Substitutions in a minibinder against a fish NTR domain

The target is an NTR domain-containing protein from the fish Sinocyclocheilus, and the sequence used may be just one domain of it. The binder was an 87-residue helical miniprotein.

Target sequence: NQCVFLAEAIMMSRHDLVNKYVFSSAYRVKLISVSQSHYDQYEMGIVQVIKEGTSTRNEKRMFLSHASCRTGLGLRVGQDYLIIGPITDVWHAGSTYVYTLGKDTWVEHWPSESECGAGSTLKVKCGELKSFAQALTKSGCQT

Starting binder: MSERERRKEEIRKRIAELASDLKKRVDDPYVKFRAEILVYLLADQIEAEPDNEKLVEMLRDQRSRETNEDLKDLMERIIDVLLEIKQ

Predicted structure:
């Protein structure tokens, strides 16, 4: 089993992950489609750029992972996620950017607006995610 | 098979051998995975890009951002192959 990033990323706070590396990226994404070939290929729509780590403005971006990480990641089409990772996990080839979900990548489900409603057990998490995104977007973590 | 196609195949073969050698030397499964991804993406780029010099420049840029010494060495050796089989 070569999927080590789930264990390491879970132990860090969102702010710690962004600040761990001089160059990092953070996005709210929506999973559009999955292709399971030599590697699992996740087509992600960029819902919100929290911290841009690349020069691309592409609204859809490709994320690759080892197939052994499939069950642990548990990503579902149509769901939103927070993804934080170092820029060293990104490959730039021509006009194409390919992200890698690796040991330093944080992947966290971002609940829908209905799941965040009043009385929900997820309301605190939803507030934390929103506050994190607003703070980082407004201030720019690396200036 | 054309001479250009033969050169592309030789480059792909040598790149695969370099990545295989790295995978035998390192224990970190994530480093192995990243080496595999590099070879996978380069195979597509070699097919699409006829100019080895552009591939070299891409790799130099990628290497400048890399922090893992084994992956940096792999990229340097791949650059050497591209410069050797340039024609």

The target's site included strand residues Leu64, Ser65 and Val90 to Ala93, helical residues Thr88 and Asp89, and loops bearing Gln2, Tyr39, His66 and Lys103. The binder faced it mainly with its second and third helices. All structures and effects came from comparing computed models, and none was measured. The starting design was the initial running best.

The first mutant, F33S, scored far below the start. In the binder's second helix, Phe33 had rested against the target's Tyr39, Ser65, His66 and Thr100. With serine, the model could not place the binder reliably, probably because so small a side chain left that surface uncovered.

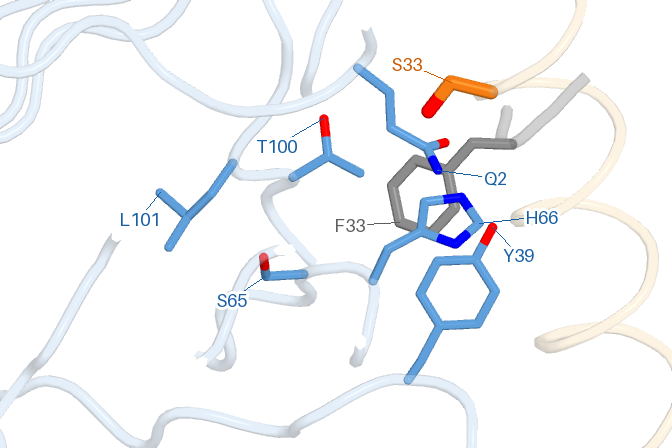
F33S near the target's Tyr39, Ser65, His66 and Thr100, with the old side chain gray, the new one orange and target residues blue. Here and below, any dashes link polar atoms that lie close in one sampled model; only those that persist from model to model count as bonds in the text.

R34N was also predicted to impair binding severely. The binder's Arg34 had lain against the target's Thr88 and hydrogen-bonded to its backbone. Asparagine, shorter and uncharged, may have been unable to reach as far, and the binder's position became uncertain.

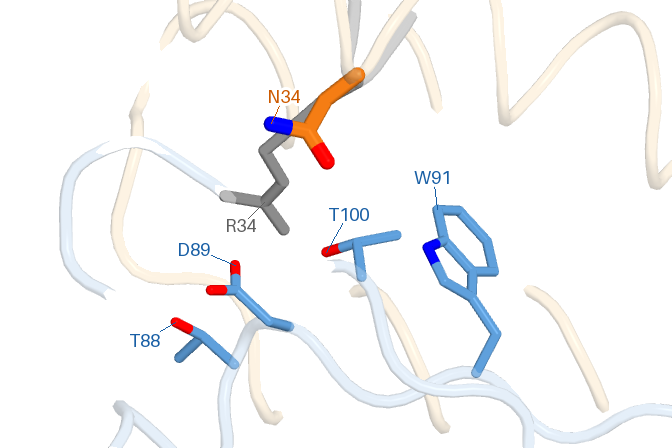
R34N near the target's Thr88, Asp89 and Trp91.

Y30D/R34M/Y40M/R65Y was a much poorer predicted binder, with no dependable arrangement on the target. It removed Arg34 again, along with Tyr30, which had hydrogen-bonded to the target's Asp89, and Tyr40, which had touched the target's His38 and Tyr39. No single substitution could be blamed.

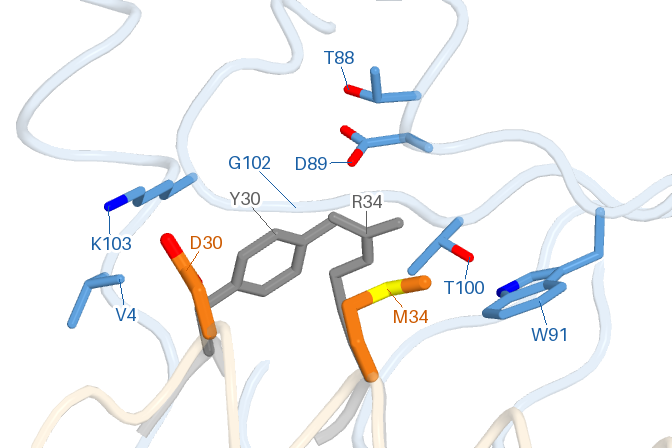
Y30D and R34M laid onto the earlier design's pose, near the target's Thr88, Asp89 and Lys103.

P29E/Y30W/I37A/R65I scored below the start. Trp30 stayed beside the target's Asp89, Gly102 and Lys103 but lacked tyrosine's hydrogen bond. Ala37 only grazed the target where isoleucine had met Tyr39 and Leu64, and Glu29 drew back from the target's Gln2. These losses apparently outweighed new contacts made by neighboring binder residues.

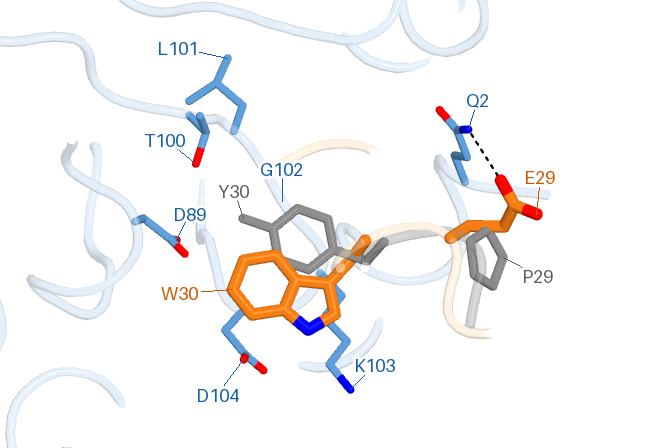
Y30W and P29E near the target's Gln2, Asp89, Gly102 and Lys103.

R34I/L38I was less likely to bind, by the model, and its placement was unresolved. Besides giving up the arginine, it replaced Leu38, which had leaned on the target's Trp91. Isoleucine branches close to the backbone and may have fitted less well at either position.

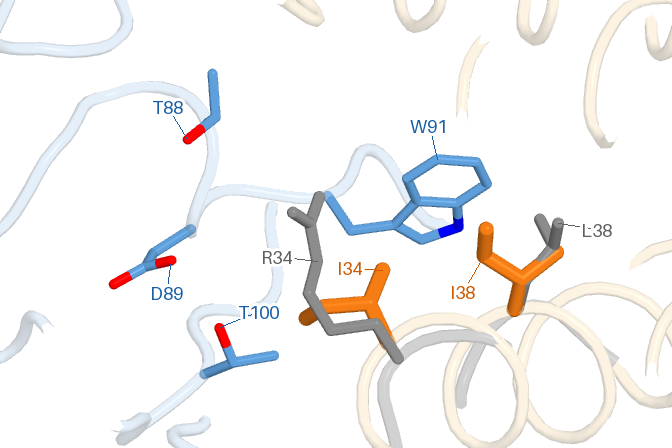
R34I and L38I near the target's Thr88, Asp89 and Trp91.

Y30D/R34K/Y40H/M58N scored far above the start and became the running best. Lys34 formed a salt bridge with the target's Asp89 and lay against Trp91, a natural pairing for a long side chain with a positive tip. Asp30 traded tyrosine's bond to Asp89 for one to the backbone of the target's Lys103, while His40 kept contact with Tyr39. In the third helix, Asn58 met the target's His92 and hydrogen-bonded to the Gly94 backbone, where methionine had hardly reached. Credit could not be divided, but Y30D had also appeared in a much poorer mutant, so its companions evidently mattered.

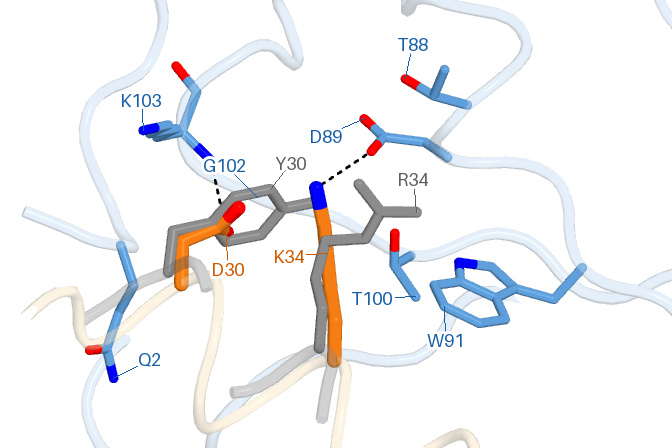
Y30D and R34K near the target's Asp89, Trp91 and Lys103.

Q62D was predicted to improve binding further and was carried forward. The binder's Gln62 had hydrogen-bonded to the target backbone at Val90 and His92. Aspartate kept only the His92 bond, but sat against both Trp91 and His92, and the binder's Glu36 gained a hydrogen bond to the target's His66. The shorter side chain may have let the binder settle differently.

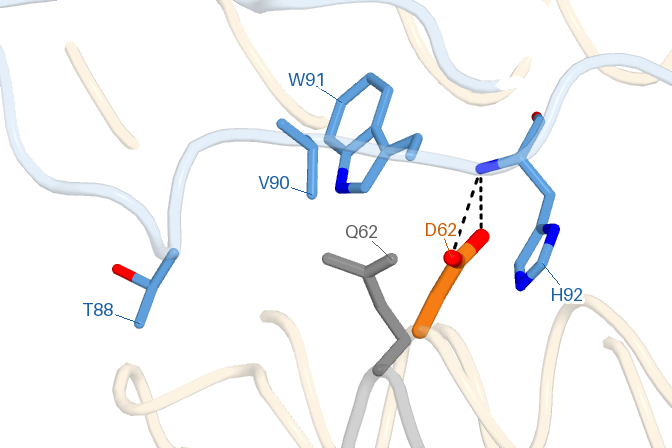
Q62D near the target's Val90, Trp91 and His92.

P29G/R65F was a better predicted binder again and became the running best. Neither new residue made much contact: Gly29 brushed the target's Gln2, and Phe65 brushed Thr88 in place of arginine's contact with Val90. The benefit may have been indirect, since the binder's Asp62 gained a hydrogen bond to the side chain of the target's His92, while Asp61 lost its own.

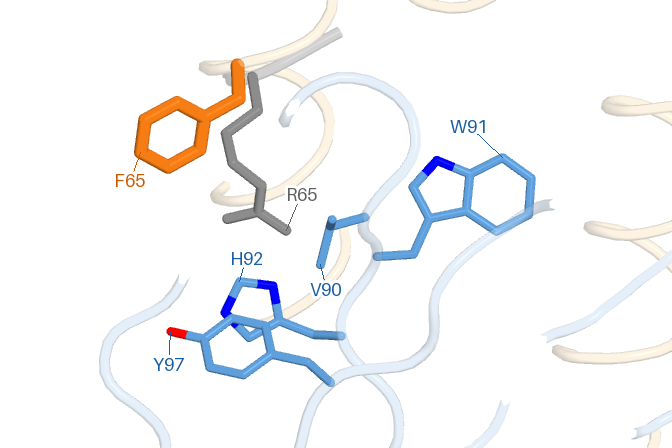
R65F near the target's Val90, Trp91 and His92.

F33K/I37F/K54D/D61G fell far below the running best, leaving the binding arrangement in doubt. By now Phe33 lay among the target's Gln2, Cys3, His66, Ser68 and Cys69, and Ile37 among Leu64, Ser65, His66 and Trp91. Charge at the former and extra bulk at the latter were plausible causes, though glycine could also have loosened the third helix.

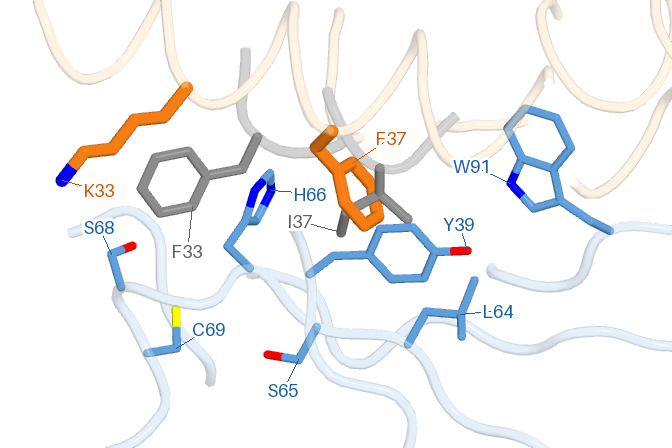
I37F and F33K near the target's Leu64, His66, Cys69 and Trp91.

F33L/D61L was expected to hurt binding. Leu61 still touched the target's His92, as aspartate had. Leu33 kept the target's Gln2 and His66 but lost Cys3, Ser68 and Cys69, suggesting that hydrophobicity alone could not replace a broad ring.

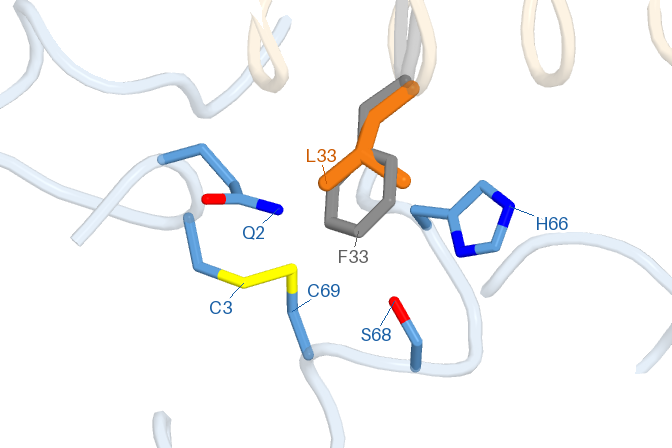
F33L near the target's Gln2, Cys3, His66 and Cys69.

F33H/E36N/I37T/L41Y was far less likely to bind, by the model, which found no trustworthy placement. It made positions 33 and 37 more polar, replaced the glutamate bonded to the target's His66, and enlarged Leu41 beside the target's Leu64. Any of these could have disturbed the central packing.

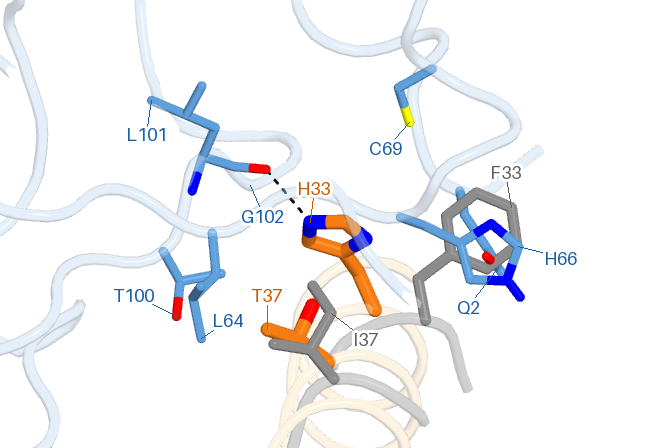
F33H and I37T near the target's Gln2, Leu64, His66 and Cys69.

H40Y/Q45M/E49H/D62H also scored far below the running best, and its contacts could not be read reliably. Tyr40 had been tolerated in the starting design, Gln45 had touched only the target's Ala93, and Glu49 was peripheral. Losing Asp62's hydrogen bonds to the target's His92 was therefore a reasonable suspect.

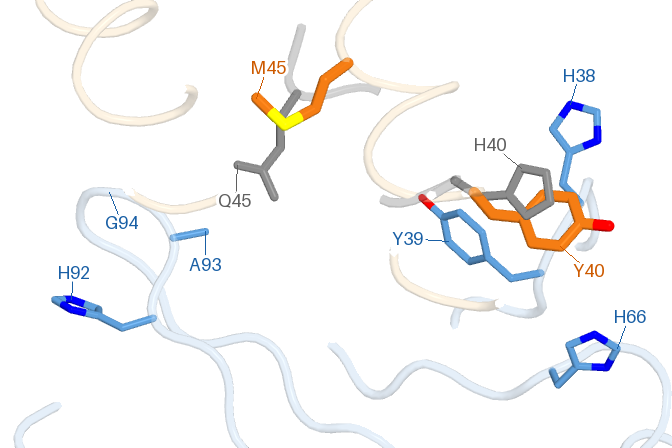
H40Y and Q45M near the target's His38, Tyr39 and Ala93.

For D28N/I37R/Q45H/D62E, the model predicted greatly impaired binding and no settled position. Arginine put a long, charged side chain where Ile37 had fitted against the target's Leu64 and Trp91, and glutamate lengthened the residue bonded to His92. Their effects could not be separated.

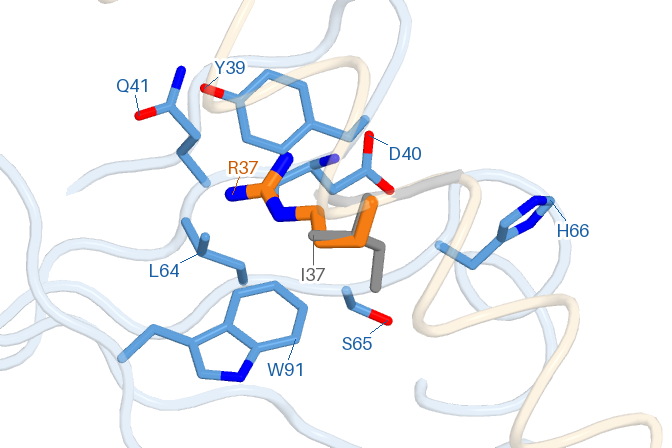
I37R laid onto the earlier design's pose, near the target's Leu64, His66 and Trp91.

D28N/N58Q was a poorer predicted binder. Gln58 preserved asparagine's contacts with the target's His92 and Gly94 and added a backbone hydrogen bond to His92. Asn28, in a binder loop, lost only a faint contact with the target's Lys103. The contacts did not explain the decline.

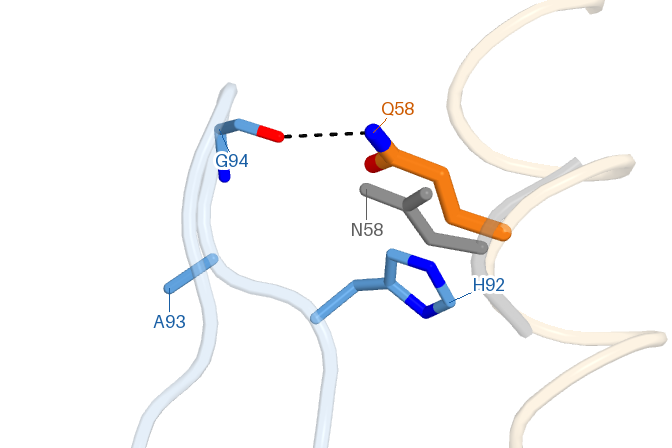
N58Q near the target's His92, Ala93 and Gly94.

E36I/K54L/N58H/D62E was expected to hurt binding badly, and the model was unsure where it sat. Isoleucine could not reproduce Glu36's hydrogen bond to the target's His66, while larger residues replaced Asn58 and Asp62 beside His92. Polar contacts from both helices were probably disrupted together.

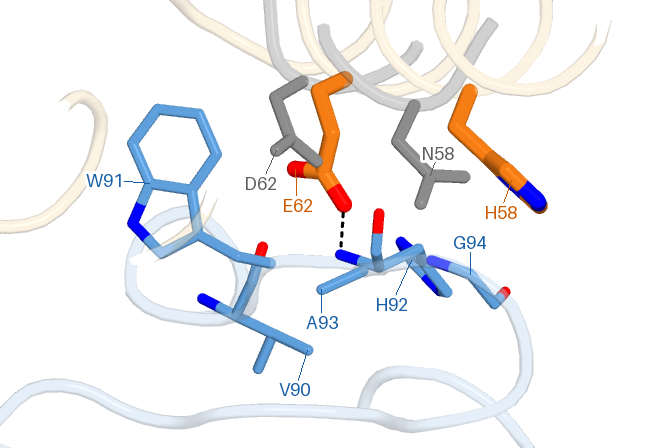
D62E and N58H near the target's Trp91, His92 and Gly94.

E36R/Q45N scored far below the running best. Arg36 abandoned the target's His66 for the backbone of His38, and Asn45 touched Gly94 instead of Ala93. The binder's Phe33 also lost the target's Gln2 and Cys69, suggesting that the second helix had shifted.

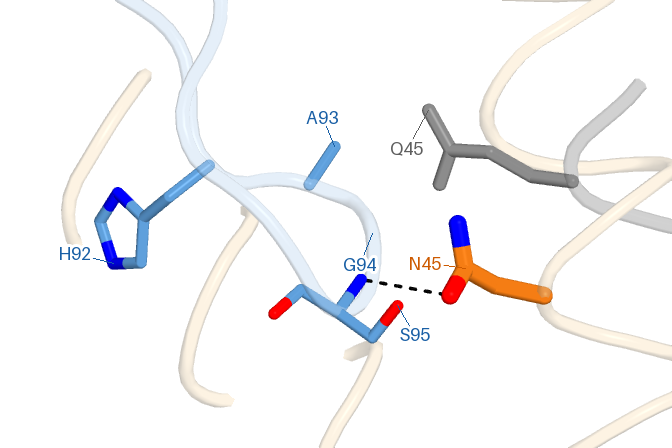
Q45N near the target's Ala93 and Gly94.

D62N alone was predicted to impair binding sharply. Asparagine kept the bond to the backbone of the target's His92 but lost the one to its side chain. The binder's Lys34 also left the target's Trp91, and Asp30 came close to the like-charged Asp89. Since asparagine is about the size of aspartate, the carboxylate itself seemed to matter.

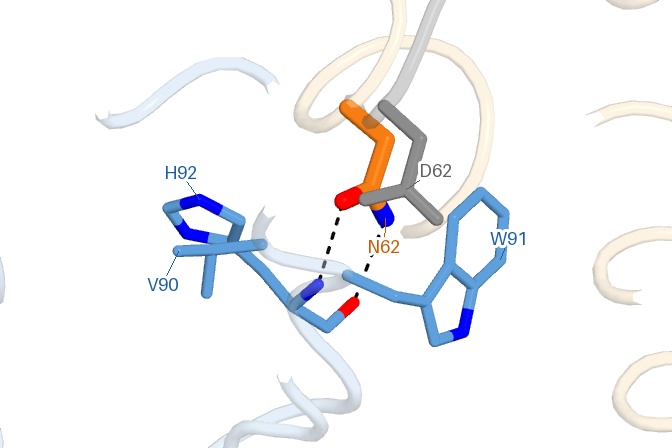
D62N near the target's Val90, Trp91 and His92.

D30W/F33I was less likely to bind than the running best, by the model. Trp30 reached the target's Cys3 and Phe5 but gave up the hydrogen bond to the Lys103 backbone. Ile33, like leucine before it, retained only the target's Gln2 and His66. Added bulk at position 30 apparently did not make up for these losses.

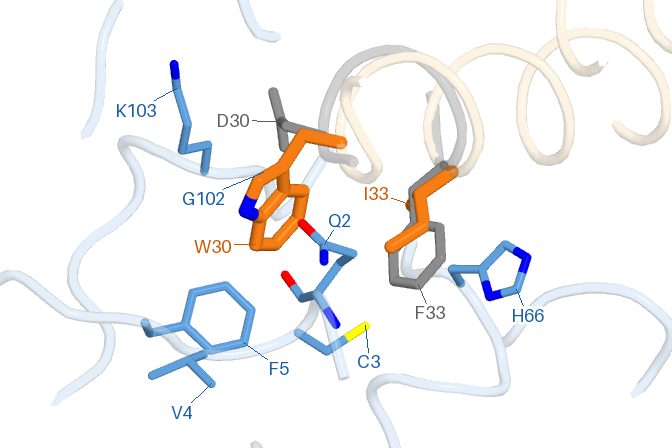
D30W and F33I near the target's Cys3, Phe5, His66 and Lys103.

The best design overall carried P29G/Y30D/R34K/Y40H/M58N/Q62D/R65F. It was a far better predicted binder than the start, with a confidently modelled interface.

Final binder: MSERERRKEEIRKRIAELASDLKKRVDDGDVKFKAEILVHLLADQIEAEPDNEKLVENLRDDRSFETNEDLKDLMERIIDVLLEIKQ

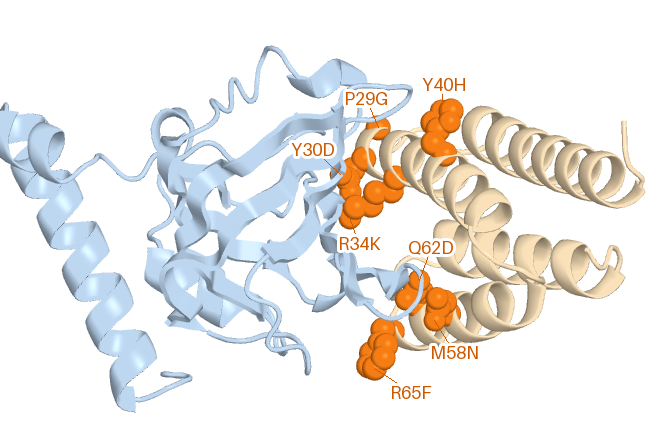
The final complex, with the target pale blue, the binder pale orange and side chains that differ from the start shown as orange spheres.

Against this target, the predictions favor a nonpolar center on the binder's second helix: phenylalanine at 33 beside the target's His66, with Ile37, Leu38 and Leu41 covering the target's Leu64 and Trp91. Position 34 appears to need a long, positive side chain, with lysine pairing with the target's Asp89. Around this center, the preferred design used Asp30 for the target's Lys103 backbone, Glu36 for His66, His40 for Tyr39 and Asn58 for the Gly94 backbone, though these were only tested in combinations. The clearest polar preference was aspartate at 62, facing the target's His92.

The predictions argue against shrinking Phe33, removing the positive charge at 34 or neutralizing Asp62. Less directly, they disfavor replacing Ile37 or Glu36, putting tryptophan at 30, and lengthening the side chains at 58 and 62.